The target is a carboxypeptidase regulatory-like domain-containing protein from Planctomycetaceae.

Target sequence: MSPVEGIVQQNGQPVPAAFVFFRPEKGKSSAATTDANGRYILSSVSGEMQGAVLGSHQVTITLGISPEPVSDGKTVTNDGALKLSQYVLPEPVIVKSGGNNILLVIPSETSTSPSEPTPEK

Starting minibinder sequence: DKEYEKFVEELKNSKVEEDRDWYKLLARMRDMLENTGSVSKREYLWHVAGYNISKKIFEERKANQ

Predicted starting complex, target first:
Amino acid sequence: MSPVEGIVQQNGQPVPAAFVFFRPEKGKSSAATTDANGRYILSSVSGEMQGAVLGSHQVTITLGISPEPVSDGKTVTNDGALKLSQYVLPEPVIVKSGGNNILLVIPSETSTSPSEPTPEK
Amino acid sequence: DKEYEKFVEELKNSKVEEDRDWYKLLARMRDMLENTGSVSKREYLWHVAGYNISKKIFEERKANQ
Repeated sequence: MSPVEGIVQQNGQPVPAAFVFFRPEKGKSSAATTDANGRYILSSVSGEMQGAVLGSHQVTITLGISPEPVSDGKTVTNDGALKLSQYVLPEPVIVKSGGNNILLVIPSETSTSPSEPTPEK
Repeated sequence: DKEYEKFVEELKNSKVEEDRDWYKLLARMRDMLENTGSVSKREYLWHVAGYNISKKIFEERKANQ
């Protein structure tokens, strides 16, 4: 596995609190969350190793939805009511041996759904 | 809650290593919550995103059977 770090941006702006997921064709998947400056450092999903396997990865960026961790003042709930925006990057990302500093750009500037309710009649 | 716990148990016992890796992530978040009574925004996002991604992968695999 090789070290991977970088920044997630959208519209030229860093994206904090995003979940970055690298899924390789072969081997273990890696993931990270971005910090306040939009920076991420990958580790395996299990958290046991830093970095990602070499080769081509399908990258998914999941944007954070609820800033509040609790709904009733006790614990974090993980029900399906949370709204997540997922962006699968259109091109695979290549991890190479040595250090990797990879900028991830969320491609949809029109990420707002164009689904306005159509008036009937 | 019941659906979440059932799914987590399926990940724990899966024959597929990828599913067991996701279990370790989800279990780590649950342990943090029980030990501290709260989690940071980053840990919360990690848990929620991990649950959604792992569930999608798990269900896609089962649909392929």

All structures and binding outcomes below were computed, and none was measured.

## Step 1: W46K, N52Q, I53M

With W46K, N52Q and I53M in the binder's third helix, predicted affinity increased. W46 had lain against target F19, A31, A32 and T33, whereas K46 retained only F19 and T33. Q52 kept the contact with target L84, and M53 kept target F21 while exchanging F19 for T60. Binder R42 gained hydrogen bonds to target T33, including its backbone. These bonds may have helped, but no single edit could be credited. The variant became the current lead.

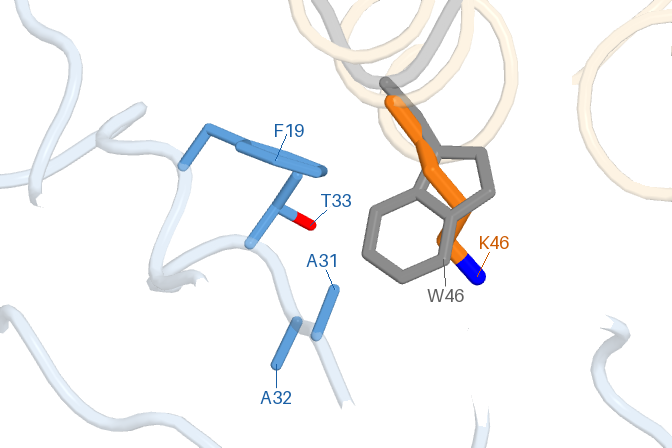
W46K beside target F19, A31, A32 and T33, with the old side chain gray, the new one orange and target residues blue. In every panel, a dashed line is a polar contact in that particular model; some don't hold up in repeat predictions, and the text doesn't count them.

## Step 2: H47F, I57E

H47F and I57E were predicted to diminish binding greatly. Binder H47 had made no stable target contact, while I57 had rested against target F21 and R23. The variant could not be placed reliably, so contacts offered no explanation. The current lead was retained.

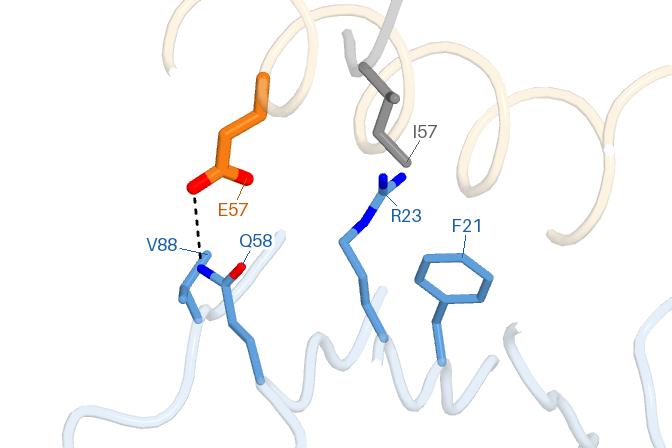
I57E with target F21, R23, Q58 and V88.

## Step 3: L25M, R28V, M29F

Predicted affinity was essentially unchanged by L25M, R28V and M29F in the second helix. In a shifted pose, M25 reached target F19 as well as V45, but V28 lost the arginine's hydrogen bond to the backbone of target S46. Binder position 29 stayed out of contact. The gain and loss may have cancelled, and the edits were not kept.

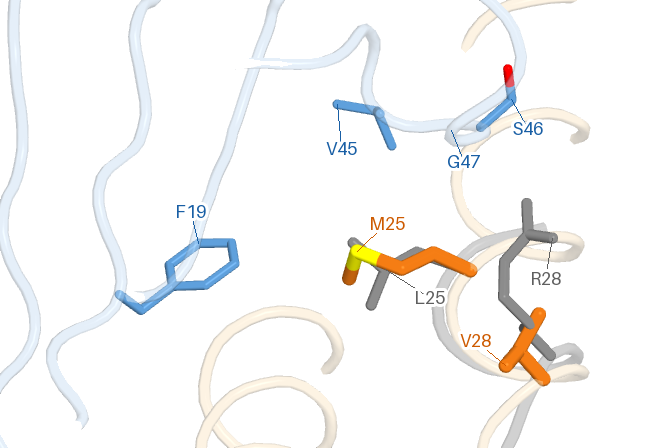
L25M and R28V near target F19, V45, S46 and G47.

## Step 4: E17W, D21H, I57V

Combining E17W, D21H and I57V gave much lower predicted affinity. Binder E17 and D21 had both formed salt bridges with target K28, which neither replacement could supply. The binder adopted a different pose, with V57 against target Q58 and V88 instead of F21 and R23. Removing both acids beside the lysine was a plausible cause, and the variant was discarded.

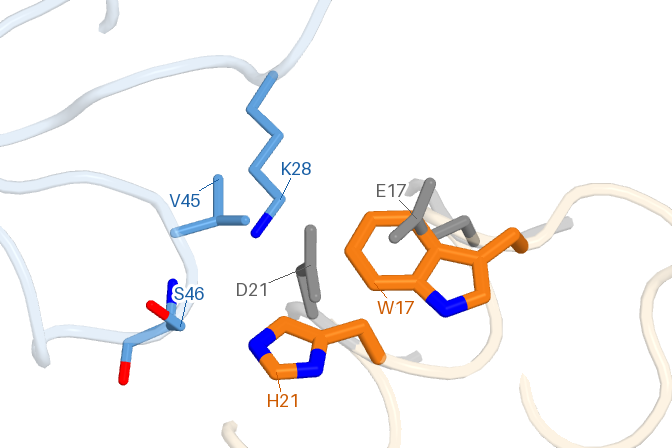
D21H and E17W near target K28, V45 and S46.

## Step 5: E18Q, R28K

Predicted affinity decreased sharply with E18Q and R28K. The binder settled differently, with neutral Q18 touching target R23 without the former salt bridge and hydrogen bonding to the backbone of target G27. K28 of the binder lost the arginine's bond to the target S46 backbone. Step 3 had tolerated that loss, so it was probably not the whole explanation. Neither edit was kept.

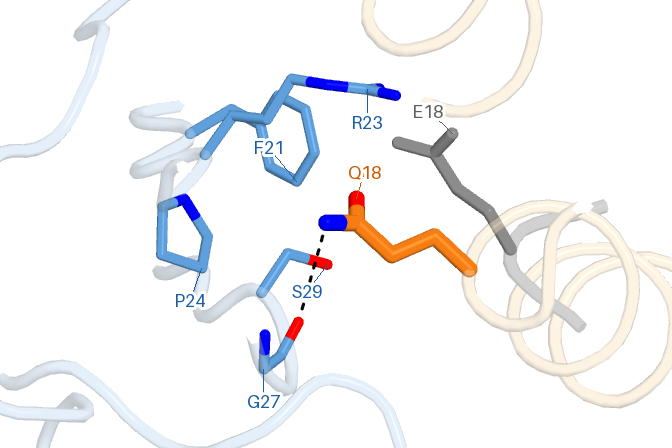
E18Q with target F21, R23, P24, G27 and S29.

## Step 6: S54A, I57E

S54A together with I57E was predicted to boost binding. E57 preserved the contact with target F21 and added a salt bridge to target R23, while binder E18 lost its own bridge to that arginine. Glutamate seemed suited to this site, offering methylene groups to the ring and a carboxylate to the charge. As the pose shifted, binder L25 reached target F19 and binder R28 bonded to the target V45 backbone. A54 made no lasting contact but may have stabilized the helix. This variant became the current lead.

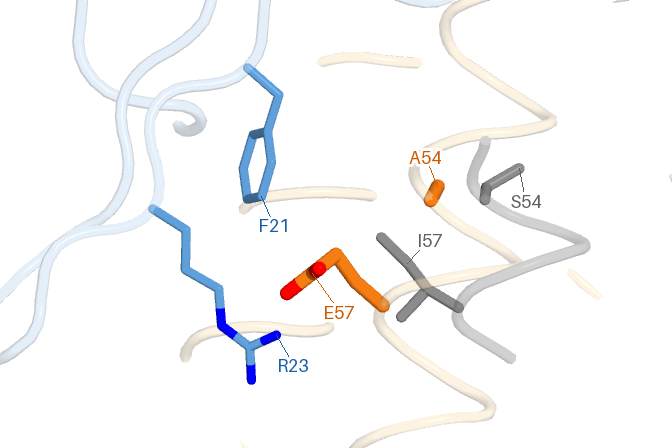
I57E and S54A, shown with target F21 and R23.

## Step 7: E18Q, Q52V

The pair E18Q and Q52V left predicted affinity far lower. Binder Q52 had spanned target T62, L84 and Q86, but the shorter valine reached only L84. Q18 gained a hydrogen bond to target S29, while a shift in pose separated binder L25 from target F19. Valine's shorter reach and weaker helix preference may have contributed. The current lead stood.

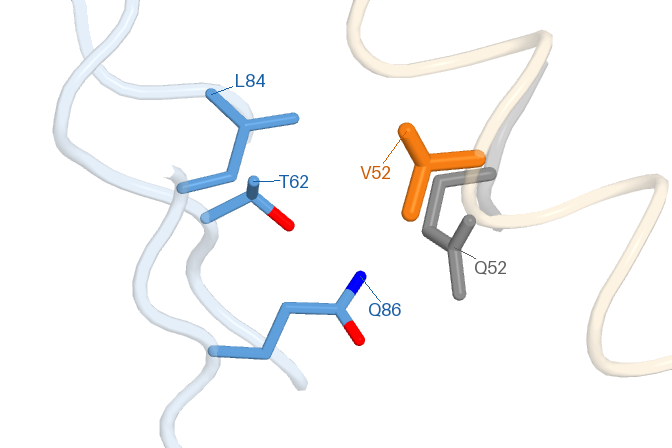
Q52V facing target T62, L84 and Q86.

## Step 8: K41H, R42G

K41H and R42G made little difference to predicted affinity. H41 lost the lysine's hydrogen bond to target S66, and G42 only grazed target A17, where the arginine had rested. These contacts therefore appeared dispensable. The edits were not carried forward.

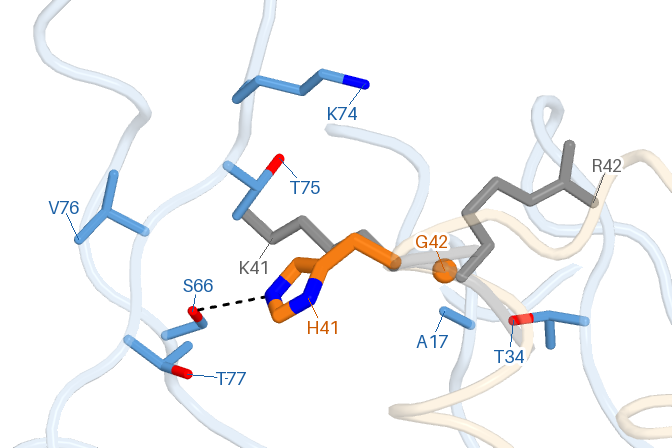
K41H and R42G with target A17, T34, S66 and K74 to T77.

## Step 9: R28K, M53F

With R28K and M53F, predicted affinity decreased greatly. Binder R28 had bonded to the backbone of target V45 and S46, and M53 had fitted against target F19, F21 and T60. A rigid ring may have suited that surface less well than flexible methionine, but no dependable complex emerged to show this. Both edits were dropped.

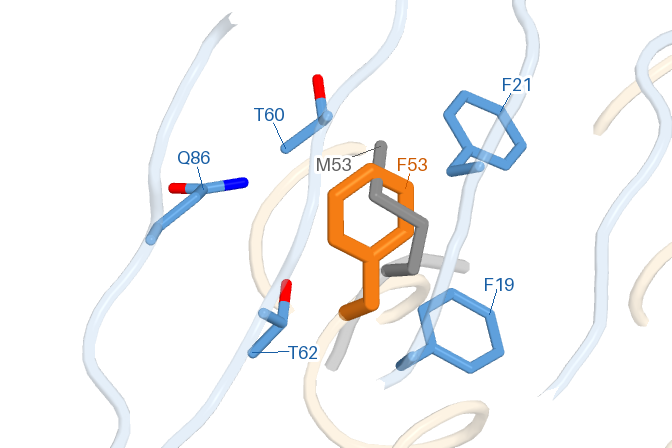
M53F among target F19, F21, T60, T62 and Q86.

## Step 10: K41L, V48L, A49V

K41L, V48L and A49V were predicted to diminish binding severely. Binder V48 had touched target L82 and L84, A49 had sat against target T62, and K41 had bonded to target S66. The variant's placement was uncertain, so crowding by the larger residues at 48 and 49 remained a conjecture. The current lead was unchanged.

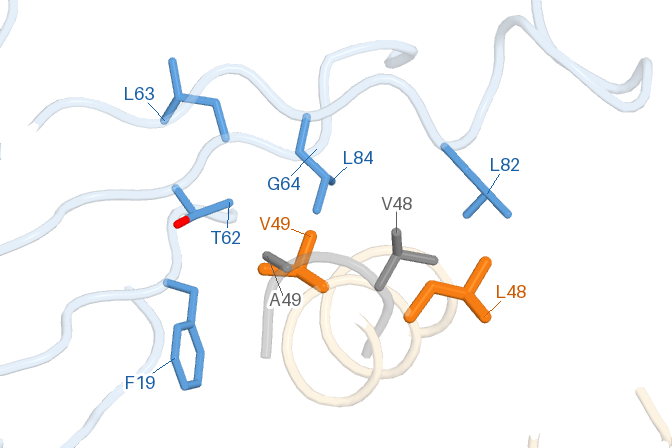
A49V and V48L near target F19, T62, L63, G64, L82 and L84.

## Step 11: A49M, Q52E, E57Q

Predicted affinity was lower after A49M, Q52E and E57Q. M49 spread across target A18, F19, T62, L63 and L84, but binder V48 lost L84, and E52 no longer reached target T62 or Q86. Q57 held target R23 through a hydrogen bond instead of a salt bridge, and binder E60 also lost its bridge to R23. These losses apparently outweighed the methionine's wider contact, and the variant was set aside.

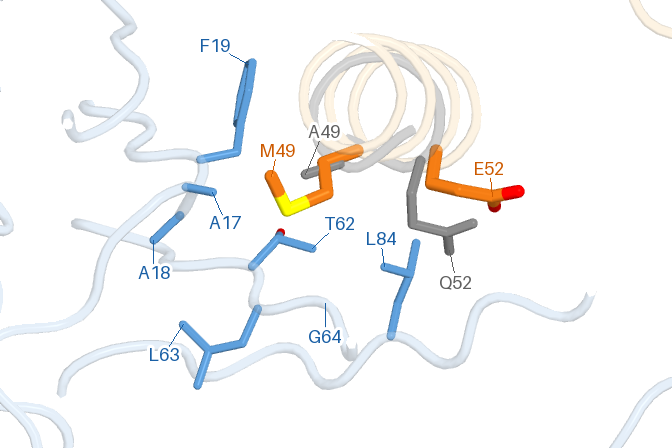
A49M and Q52E with target A17, A18, F19, T62, L63, G64 and L84.

## Step 12: D1S, H47F

Introducing D1S and H47F increased predicted affinity. S1 only brushed target E120 and K121, and F47, like the histidine before it, made no persistent target contact, so the interface did not explain the gain. The variant became the current lead. It contained both edits from step 2, now alongside S54A and D1S, showing that their predicted effect depended on the rest of the sequence.

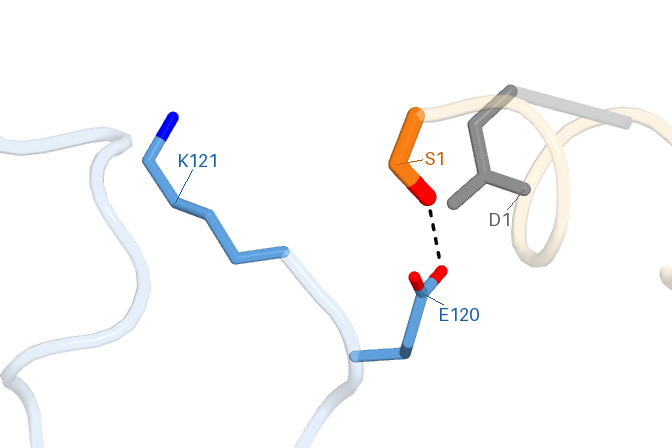
D1S near target E120 and K121.

## Step 13: E18N, V48I

E18N with V48I gave far lower predicted affinity. Binder V48 had leaned against target L84, whereas E18 had no regular target partner in the current lead. No reliable binding mode was found, leaving unclear whether added bulk at 48 or a change within the second helix was responsible. The edits were rejected.

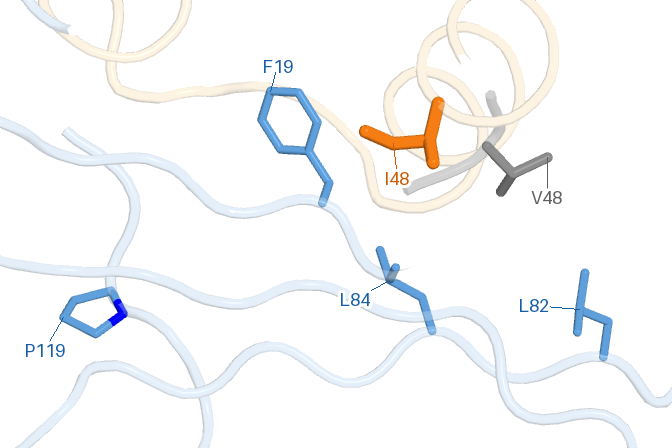
V48I with target F19, L82, L84 and P119.

## Step 14: W22M, M53I

A large decrease in predicted affinity followed W22M and M53I. Binder W22 had covered target F19, F21 and V45, but M22 missed F19. I53 touched the same target residues as the methionine. The pose shifted, bringing binder M29 and A49 against F19, which apparently did not replace the broad indole ring. The current lead was kept.

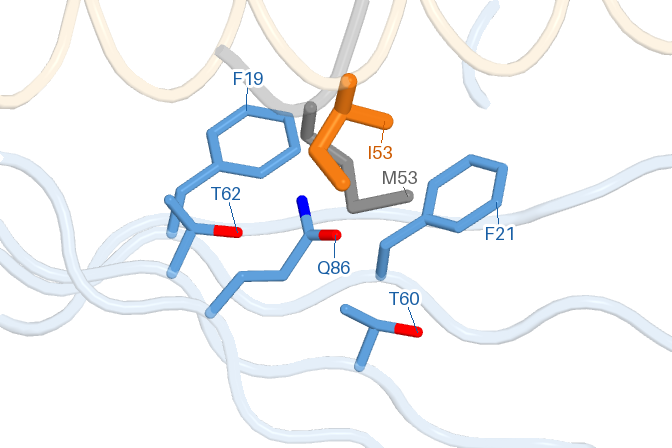
M53I beside target F19, F21, T60, T62 and Q86.

## Step 15: K24Q, Y44W, A49I

For K24Q, Y44W and A49I, predicted affinity was much lower. Q24 gave up the salt bridge with target E48, and W44 lost the tyrosine's contact with target L82. I49 touched target F19, L63 and G64 in addition to T62, but the pose moved, parting binder V48 from target L84 and binder M53 from target T60. As in step 11, bulk at 49 may have displaced neighboring contacts. None of the edits was retained.

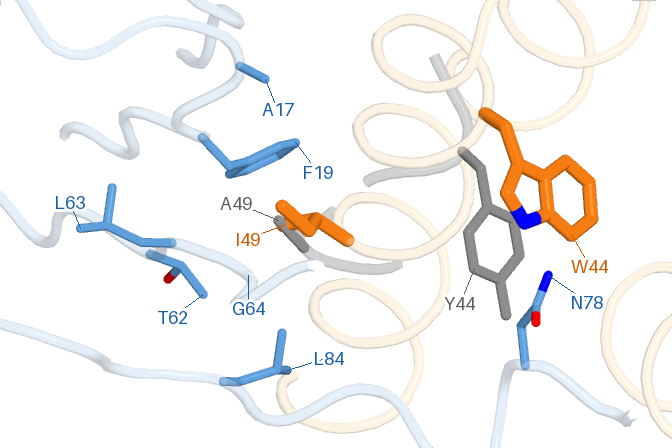
A49I and Y44W with target A17, F19, T62, L63, G64, N78 and L84.

## Step 16: W22Y, M53F

W22Y and M53F were predicted to diminish binding substantially. Y22, like M22 earlier, failed to reach target F19. F53 added target T62 to its contacts, but in the shifted pose binder Y44, V48 and E57 lost target L82, L84 and F21, respectively. A restored salt bridge from binder E18 to target R23 evidently did not compensate. The variant was not adopted.

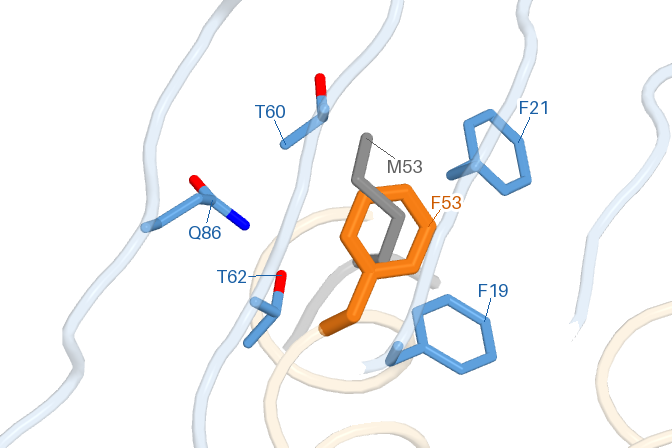
M53F against target F19, F21, T60, T62 and Q86.

## Step 17: E18L, K41L, R42Y

Predicted affinity decreased steeply when E18L, K41L and R42Y were combined. Of the original binder residues, only R42 had a consistent target contact, with A17. The variant had no trustworthy pose, and the earlier contacts did not account for so large a loss. The current lead stayed in place.

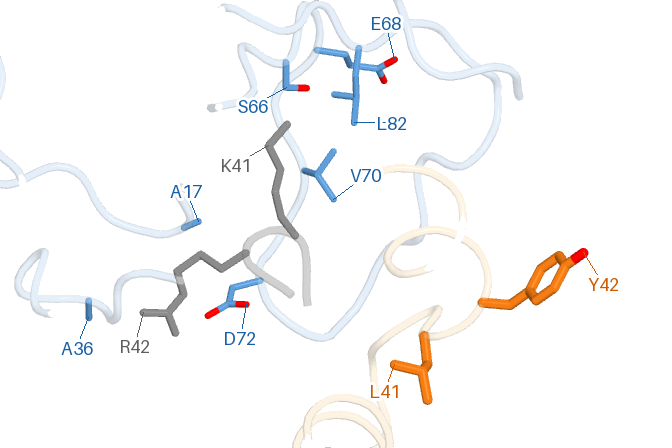
R42Y and K41L laid onto the earlier design's pose, with target A17, A36, S66, E68, V70, D72 and L82.

## Step 18: D21F, M53Y

D21F plus M53Y resulted in much lower predicted affinity. Binder D21 had adjoined target S46, and M53 had contacted target F19, F21 and T60. Aromatic rings may have been too bulky at either site, although the complex was too uncertain to tell. Both edits were discarded.

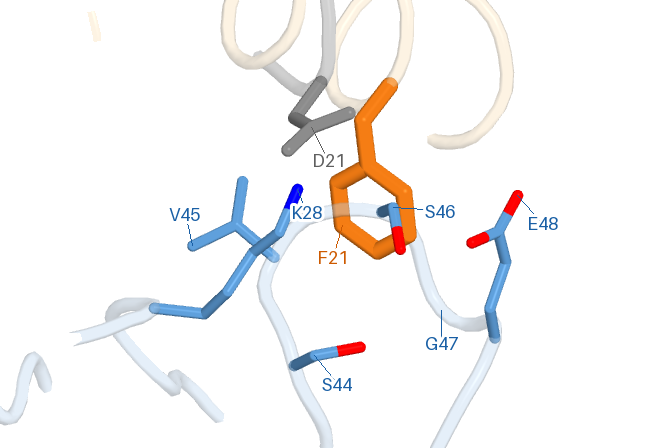
D21F laid onto the earlier design's pose, with target K28, S44, V45, S46, G47 and E48.

## Final design and target preferences

The best design came from step 12 and carried D1S, W46K, H47F, N52Q, I53M, S54A and I57E. Its predicted affinity was far higher than that of the starting design, and its interface was modelled with confidence.

Final sequence: SKEYEKFVEELKNSKVEEDRDWYKLLARMRDMLENTGSVSKREYLKFVAGYQMAKKEFEERKANQ

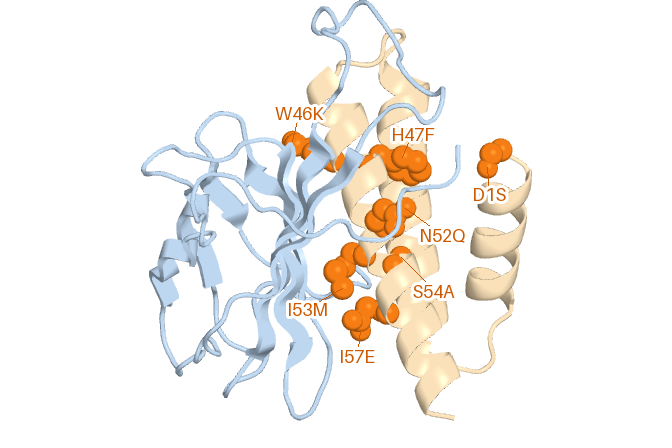
The final complex, with the target pale blue, the binder pale orange and side chains that differ from the start as orange spheres.

Because edits were made in groups, each positional preference was an inference. The predictions favored hydrophobic coverage of target F19, F21 and V45 by a broad tryptophan at binder position 22 and an aliphatic residue at 25, with flexible methionine at 53 spanning F19, F21 and T60. Along the third helix they favored a small alanine at 49 against target T62, valine at 48 and glutamine at 52 against target L84, and tyrosine at 44 against target L82.

Around this core, the predictions favored complementary charges: binder E57 and E60 at target R23, binder E17 at target K28, and binder K24 at target E48. Binder R28 bonded to the target backbone at V45 and S46, although a variant with valine there was tolerated, as was one lacking K41 and R42.

Predicted affinity was lower in every variant that enlarged binder position 48 or 49, put an aromatic ring at 53 or lysine at 28, or replaced W22, D21 or E18, even though E18 had no steady target contact in the final design. Overall, the predictions favored a closely fitted hydrophobic center bordered by matching charges over added bulk.